A surface that mixes aromatic and aliphatic side chains with charged ones poses a chemical problem: a binder must cover the greasy parts without stranding a polar group away from water. The site here, a stretch of helices and loops on an ASCH domain-containing protein from Nostocales, is such a surface, and the binder is an antibody Fv. All structures and changes in binding described here are computed predictions, not measurements.

Target: MKAISLWQPWASLIPLGMKQVETRHWSTRYKGDLLICSARRDNSSQETYFYEVVKPINPKLTYNDFPFGMAVAVVNLKNCLLMTNELISKQTSLEISLGLWEVGRYAWMFDNIRPIKPFEVIGRQGLFEVNFNG

Starting antibody: VH: QVQLVESGGGVVQPGRSLRLSCAASGFTFRGISMHWVRQAPGKGLEWVAIITPVGSNTYYADSVKGRFTISRDNSKNTLHLQMNSLRAEDTAIYYCARFNIYLTDSLNLKADVVWGQGTTVTVSS VL: QSVLTQPPSVSEAPRQRVTISCSGSSSNIGILGVNWYQQFPGKAPKLLIYYKDKRASGVSDRFSGSKSGTSASLAISGLQSEDEAYYYCAAFDSIRLTYVFGGGTKLTVL

The predicted pose of the binder on its target:
């Protein structure tokens, strides 16, 4: 199965139902099942973003409970769209708050989000392959 | 070209109400937490209230809880502060502020903080 | 009665270095760090440092920040008369879910 790594807290926001679009400066032509993996990297910038941005929106969450270096969800990658003012204007306030939305970046549109029991994955840059029976 | 412009300040008697407004332009307002911060004459900065982008979550300083209500209209790019039961100690310049914190694709944390010029509230008999 | 504690004033000679301290707790400074603001009379605050040690865009490298435990410091090297201002620390508080400020420090350049 194709996989992508996201940093926490963003990786876990997908199976939590808070995030349905990944924002990146690069795109893909791939469509279909995509394994969402959390990167192992954990730094003070990620924890700050969590407490200042995420925690006020969902005060039940705790940063130290997020899994690192693990697969956390399977999604369907529906489209990878160039960000325009029109596309940005159609997004919910929640989605805007949880990504970097700028004209010229790319929106990775997910549907059919399926949380999974976390399992360890050695992540790589870009799209990579993981043995997973889905 | 990010701008925040406060309005609605004035002179009022104790026990009365005022409504402050902040007009925002030059950024995607609905995606950013918005804040009110005040400064009494000759005193330091005091944080007053925050409203999250979704608008359902609001948080207040203890000094204003139960008296002040922060709200936002994302369709009009406006932030509001309803101030009820005003007291002499509420006399201050009130600033609207945008505290935007985001991570770049390289894990570089950026802070993009913008303040308005402030609107003055005077509570005196 | 500010949540964060700063000295009320500091002074130092031109071209020297000064530090301004800020003390908090495990629920604020102890989590991540502080923002530092400069304020001139009659002006809105200006962000200098965020996250303990990151300089805001356009801020001179004479300004630096650091954090240790529940305390933070702003350092200003090569002091200039233009640095006379009030300096405020601010931090996010994970229990209050709000920002908290220090009482401010008046810097005088002798």
């Amino acid at each position: 199965m194709k996989a992508i790594s996201l940093w926490q807290p963003w990786a876990s926001l997908i199976p939590l139902g808070m995030k349905q679009v990944e924002t990146r400066h690069w795109s893909t032509r791939y469509k279909g099942d995509l394994l969402i993996c959390s990167a192992r990297r954990d730094n003070s910038s990620q924890e700050t973003y969590f407490y200042e941005v995420v925690k006020p929106i969902n005060p039940k969450l705790t940063y130290n409970d997020f899994p690192f270096g693990m697969a956390v969800a399977v999604v369907n990658l529906k489209n990878c769209l160039l960000m325009t003012n029109e596309l940005i204007s159609k997004q919910t306030s929640l989605e805007i708050s949880l990504g970097l939305w700028e004209v010229g970046r790319y929106a990775w549109m997910f549907d059919n989000i399926r949380p999974i029991k976390p399992f360890e994955v050695i992540g790589r840059q870009g799209l990579f392959e993981v043995n997973f029976n889905g | 070209q990010v701008q925040l412009v406060e309005s609605g300040g004035g002179v009022v008697q104790p026990g009365r109400s005022l409504r402050l407004s902040c007009a925002a332009s030059g950024f995607t307002f609905r995606g950013i937490s918005m804040h009110w911060v005040r400064q009494a004459p000759g005193k330091g900065l005091e944080w007053v209230a925050i409203i999250t982008p979704v608008g359902s979550n609001t948080y207040y300083a203890d000094s204003v809880k139960g008296r002040f209500t922060i709200s936002r209209d994302n369709s009009k790019n406006t932030l509001h502060l309803q101030m009820n039961s005003l007291r002499a100690e509420d006399t201050a310049i009130y600033y609207c502020a945008r505290f935007n914190i985001y991570l770049t694709d390289s894990l570089n944390l950026k802070a993009d903080v913008v303040w308005g010029q402030g609107t003055t509230v005077t509570v005196s008999s | 009665q500010s949540v964060l504690t700063q000295p009320p004033s500091v002074s130092e000679a031109p071209r020297q270095r000064v530090t301004i301290s800020c003390s908090g707790s495990s629920s604020n400074i102890g989590i991540l760090g502080v923002n530092w603001y400069q304020q001139f009379p009659g002006k809105a605050p200006k962000l200098l440092i965020y996250y303990k040690d990151k300089r805001a865009s356009g801020v001179s490298d004479r300004f630096s920040g650091s954090k240790s435990g529940t305390s933070a410091s702003l350092a200003i090297s090569g002091l200039q008369s233009e640095d006379e201002a009030y300096y405020y620390c601010a931090a996010f508080d994970s229990i209050r879910l709000t920002y908290v400020f220090g009482g401010g420090t008046k810097l005088t350049v002798l």

Numbering runs sequentially along each chain, and antibody residues are marked heavy or light. Each candidate is compared with the parent, the best design so far, which stays in place unless a candidate surpasses it.

The first candidate combines heavy L107I, in CDR-H3, with light F92W, in CDR-L3, and predicted affinity falls. The leucine lies against the target's W7, R41 and Q46, whereas isoleucine keeps only W7. Tryptophan retains the phenylalanine's contacts with target Y51 and E52, reaches P56 and hydrogen-bonds to the Y51 backbone. The contacts point to the isoleucine as the liability, though this pair alone cannot establish that.

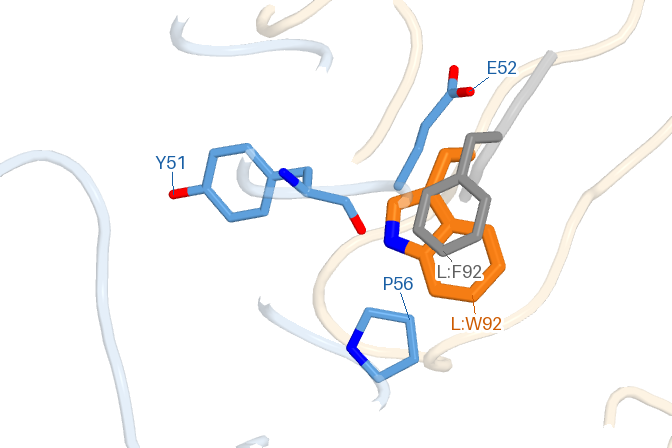
Light F92W beside target Y51, E52 and P56, with the old side chain gray, the new one orange and target residues blue. Only one of the repeated predictions is pictured each time, with dashes for its possible hydrogen bonds; the discussion ignores those that don't recur across predictions.

Heavy R30P, in CDR-H1, is predicted to weaken binding. Arginine rests on target S93 and hydrogen-bonds to the backbone of I88 and Q91. Proline makes a backbone hydrogen bond to S93 but has no side-chain donor, which probably explains the loss.

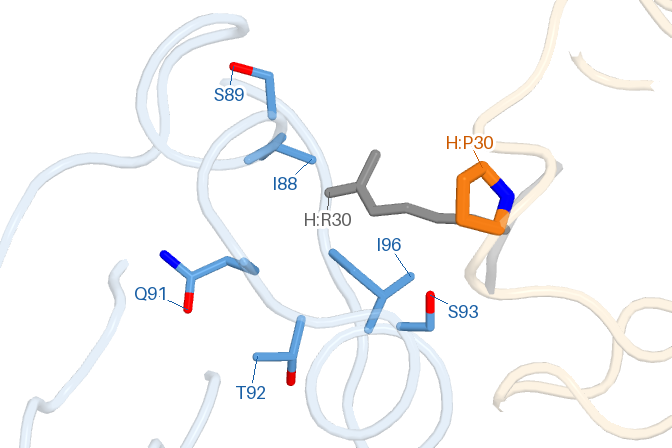
Heavy R30P near target I88, Q91 and S93.

With heavy R30N and heavy I101K together, the modelled interface deteriorates. Asparagine also trades the arginine's bonds for a backbone bond to target S93, suggesting that polarity without reach is insufficient. In CDR-H3, lysine gives up the isoleucine's contact with target E52 and only grazes Y49. Either substitution could be responsible.

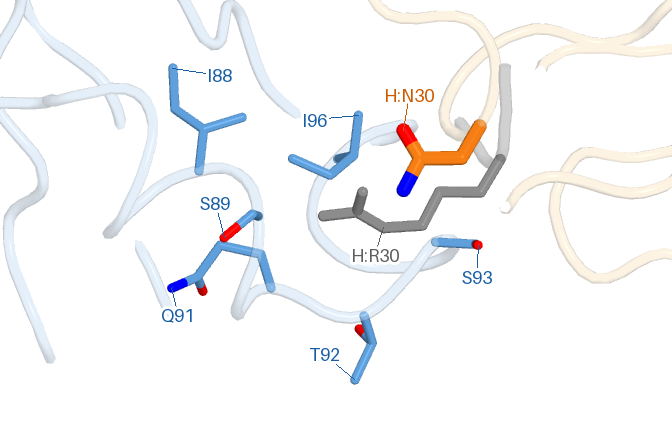
Heavy R30N near target I88, Q91 and S93.

Heavy Y59M, in CDR-H2, is predicted to destabilize the complex greatly. Tyrosine both leans on target P56 and hydrogen-bonds to its backbone. Methionine does neither, and heavy T52 also loses its hold on target P56 and I57. The ring and hydroxyl appear to anchor this part of the loop.

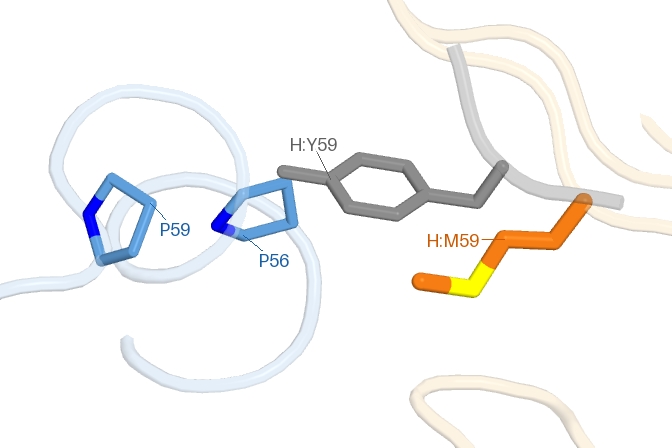
Heavy Y59M with target P56 and P59.

Predicted affinity falls with heavy Y102G, in CDR-H3. The tyrosine covers target L100, while glycine makes no lasting contact. Heavy T104 moves against L100, but heavy I101 leaves target E52. Removing the ring plausibly costs both nonpolar contact and loop rigidity.

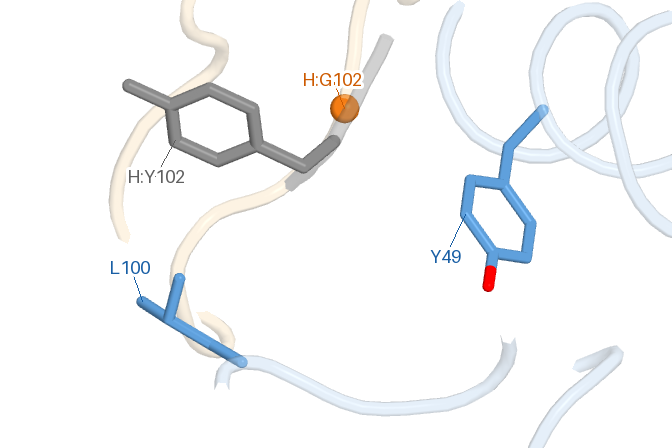
Heavy Y102G with target Y49 and L100.

For heavy G31L, in CDR-H1, the modelled interface deteriorates sharply. Glycine skims target S93, I96 and S97. Leucine gains a hydrophobic contact with I96, but neighboring heavy R30 loses its bonds to target I88 and Q91 and its seat on S93. The added bulk seems to displace something more valuable than it supplies.

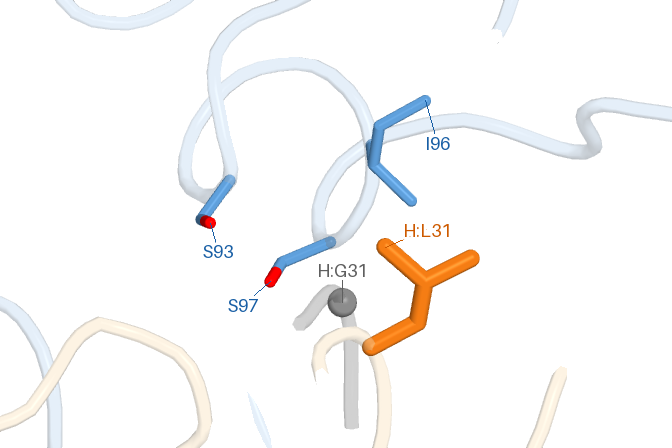
Heavy G31L facing target S93, I96 and S97.

Light L32E with light F92E leaves predicted affinity about the same. In CDR-L1, the leucine's contact with target T48 fades. The glutamate at light 92 sits near the like charge of target E52, and light Y99 loses its hydrogen bond to that residue. New backbone bonds, from heavy L107 to target S45 and light I31 to target T48, may compensate. Neither substitution is kept.

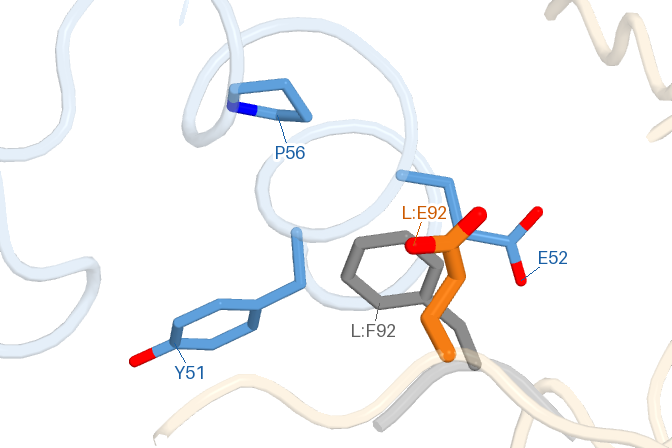
Light F92E beside target Y51, E52 and P56.

Heavy L107Q is predicted to weaken binding. Glutamine only brushes target W7 and loses the leucine's contacts with R41 and Q46. Like isoleucine, it may occupy space here without fitting well enough to repay the cost.

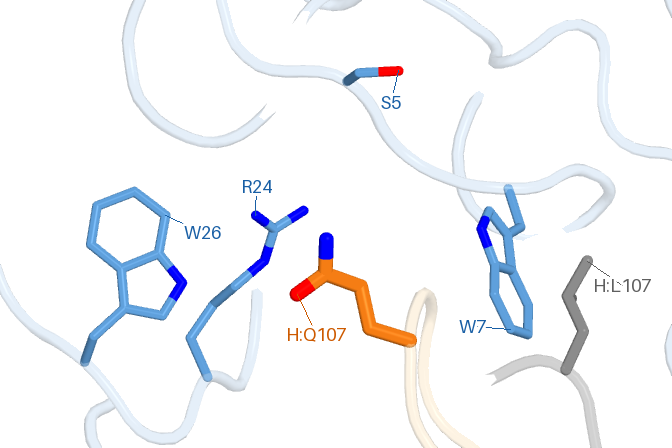
Heavy L107Q, with the old binder laid onto the new pose, near target W7, R24 and W26.

The next candidate pairs heavy Y102L with light I31W, and predicted affinity falls. Leucine scarcely reaches target L100, which the tyrosine covers. In CDR-L1, tryptophan turns a glancing approach into a hydrogen bond with target E47 and contact with Y51. Given the glycine result, losing the ring at heavy 102 is the likelier cause, although the two effects are not separated.

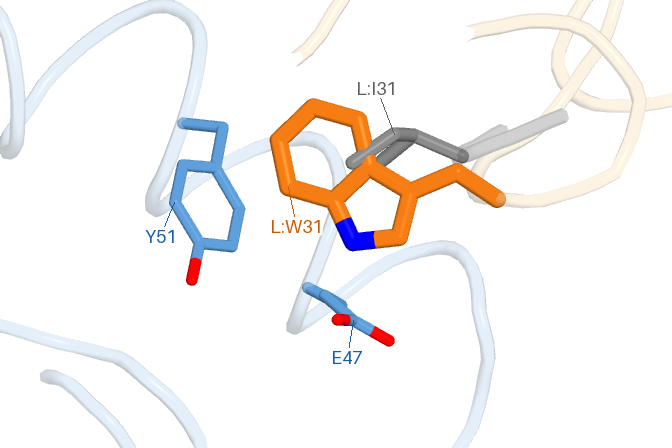
Light I31W with target E47 and Y51.

Light F92W on its own is predicted to stabilize the complex, and this candidate becomes the parent. The indole again spans target Y51, E52 and P56 and bonds to the Y51 backbone. Its broader face and ring NH, which phenylalanine lacks, are the likely advantages. This also implicates heavy L107I in the first candidate's decline: a useful substitution can be masked by its companion.

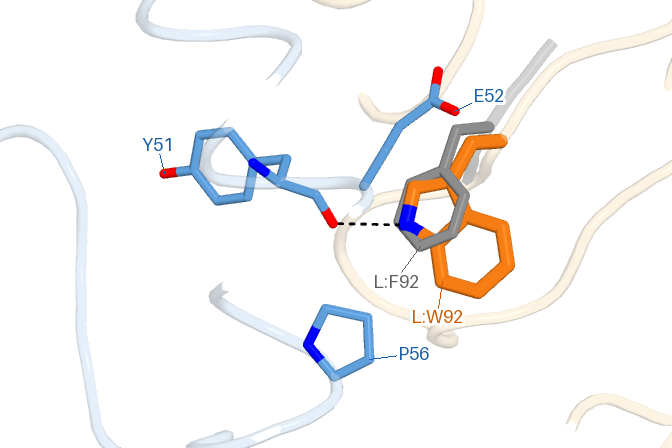
Light F92W against target Y51, E52 and P56.

When heavy L109E accompanies the reversion light W92F, predicted affinity falls steeply. The reversion surrenders the bond to target Y51 and the contact with P56. In CDR-H3, glutamate loses the leucine's contact with target T48, and heavy D105 loses its bond to target H25. A new salt bridge between heavy K110 and target E102 does not make up the difference. The drop exceeds the tryptophan's earlier gain, suggesting that the glutamate is costly too.

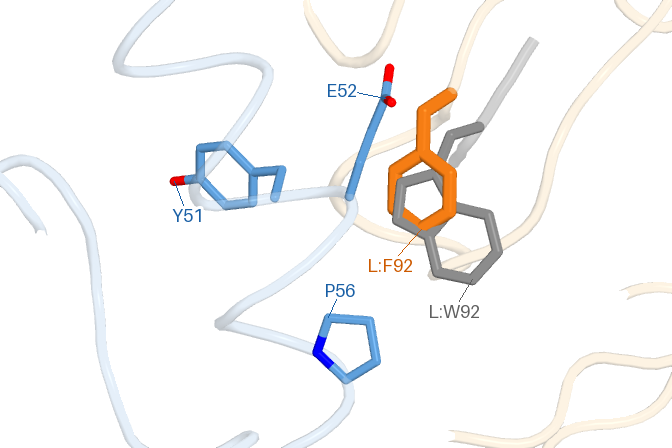
Light W92F beside target Y51, E52 and P56.

Heavy P53D, in CDR-H2, is predicted to weaken binding severely. Proline rests on target S97; aspartate instead hydrogen-bonds to S93, while heavy R30 loses its backbone bond to that serine. Partly burying a charge and giving up proline's constraint on the loop may outweigh the new bond.

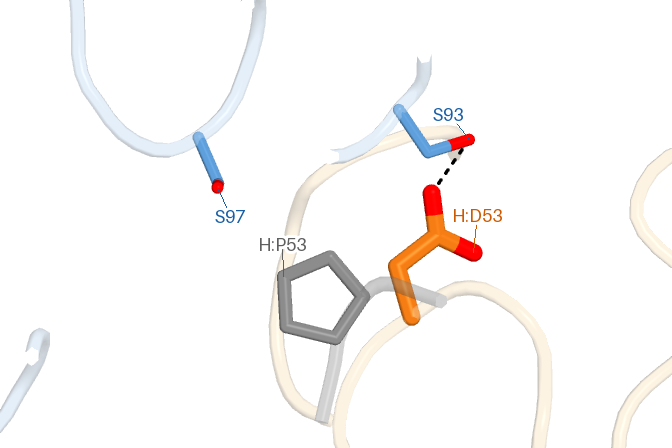
Heavy P53D with target S93 and S97.

With heavy F99L and heavy L107G, both in CDR-H3, the modelled interface improves, and the pair is carried into a new parent. Neither residue at heavy 99 steadily touches the target. Glycine gives up the leucine's contacts and merely skirts target W7, N43 and S45, while heavy L109 gains target Y49. The contacts do not readily explain the improvement. Glycine may let the loop settle in a way that isoleucine and glutamine cannot, but neither substitution is tested alone.

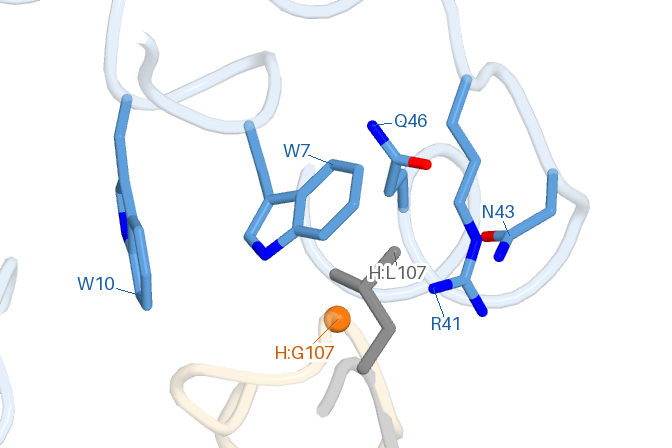
Heavy L107G near target W7, R41, N43 and Q46.

Heavy Y102F with heavy T104D makes no appreciable difference to predicted affinity, so the parent stands. Phenylalanine covers target L100 as tyrosine does, suggesting that the ring matters more than the hydroxyl. Heavy 104 stays at the fringe of target W10 and L100 with either side chain.

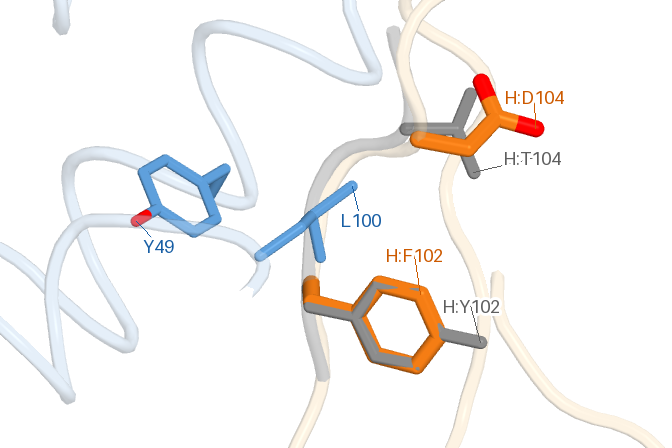
Heavy Y102F and heavy T104D, shown with target Y49 and L100.

Heavy T28I, in CDR-H1, leaves the modelled interface essentially unchanged and is not retained. Both beta-branched residues touch target I96, and the extra hydrophobicity finds no new partner.

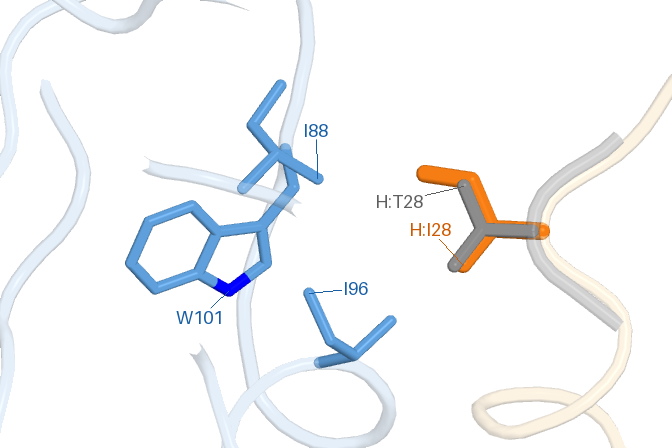
Heavy T28I near target I88, I96 and W101.

Heavy P53Y with heavy Y102F is predicted to destabilize the complex markedly. Tyrosine adds target S93 and L94 to the proline's contacts with I57 and S97, but heavy V54 loses L94, and CDR-H3 loses contacts with target W7 and Y49. Phenylalanine still covers target L100 and was tolerated in an earlier pair, so suspicion falls on heavy 53. As with aspartate, replacing the compact, rigid proline seems to disturb its surroundings.

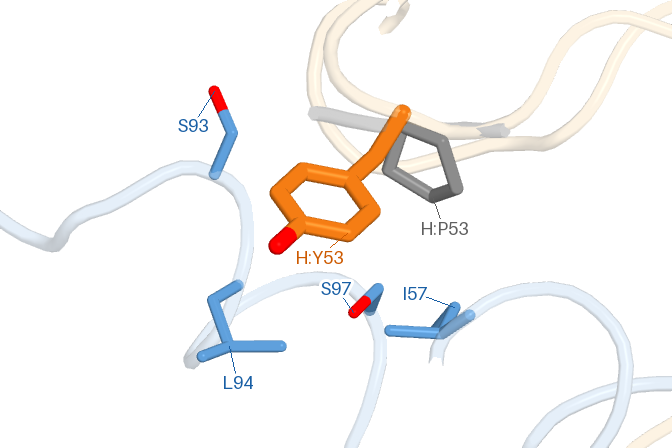
Heavy P53Y among target I57, S93, L94 and S97.

Predicted affinity falls when heavy I101K is combined with heavy D105T. Lysine forms a salt bridge with target E52 but loses the isoleucine's contact with T48. Threonine gives up the aspartate's salt bridge to target R105, its hydrogen bond to H25 and its backbone bond to W7. Dismantling that network is a plausible cause, though the lysine may share the blame.

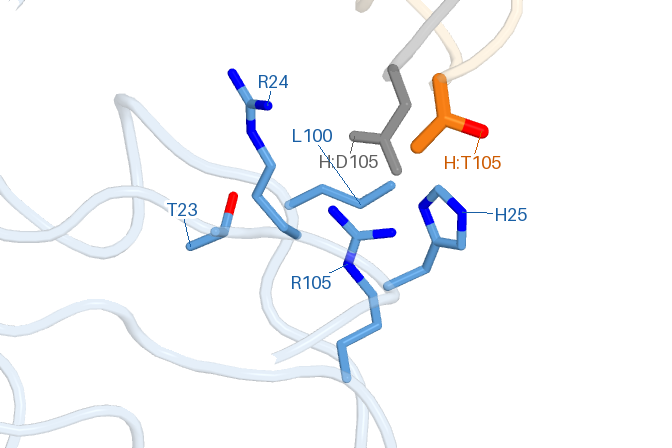
Heavy D105T near target H25, L100 and R105.

The best design overall carries light F92W, heavy F99L and heavy L107G. Its predicted affinity is far higher than that of the starting antibody, and its interface is modelled with confidence.

Final antibody: VH: QVQLVESGGGVVQPGRSLRLSCAASGFTFRGISMHWVRQAPGKGLEWVAIITPVGSNTYYADSVKGRFTISRDNSKNTLHLQMNSLRAEDTAIYYCARLNIYLTDSGNLKADVVWGQGTTVTVSS VL: QSVLTQPPSVSEAPRQRVTISCSGSSSNIGILGVNWYQQFPGKAPKLLIYYKDKRASGVSDRFSGSKSGTSASLAISGLQSEDEAYYYCAAWDSIRLTYVFGGGTKLTVL

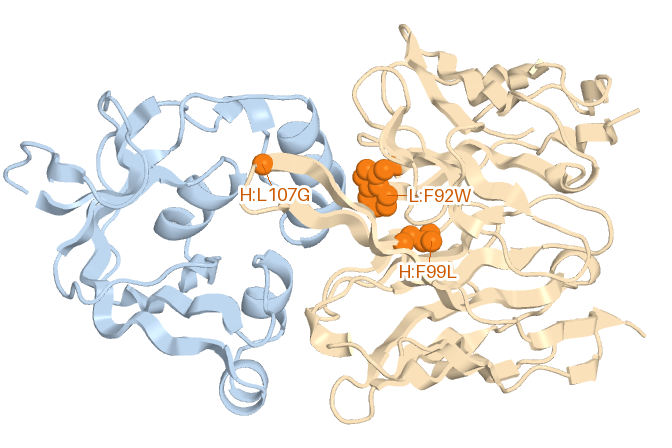
The final complex, with the target pale blue, the binder pale orange and side chains that differ from the start as orange spheres.

The predictions favor a binder that combines nonpolar contact with hydrogen bonds to this target's exposed backbone. Around target Y51 and P56, that means aromatic residues with a donor: tryptophan at light 92 and tyrosine at heavy 59. Target I88 and Q91 suit the long arginine at heavy 30, with glycine at heavy 31 leaving it room and proline preserved at heavy 53. In CDR-H3, the favored arrangement is a ring at heavy 102 over target L100, aspartate at heavy 105 facing target H25 and R105, and aliphatic residues at heavy 101, 103 and 109 along the target's S45 to E52 helix. Glycine at heavy 107 is favored in combination with leucine at heavy 99.

The predictions argue against bulk at heavy 31, aspartate or tyrosine at heavy 53, isoleucine or glutamine at heavy 107 and, less certainly, charges at heavy 101 and 109. A new contact is a poor bargain on this surface when it displaces those already in place.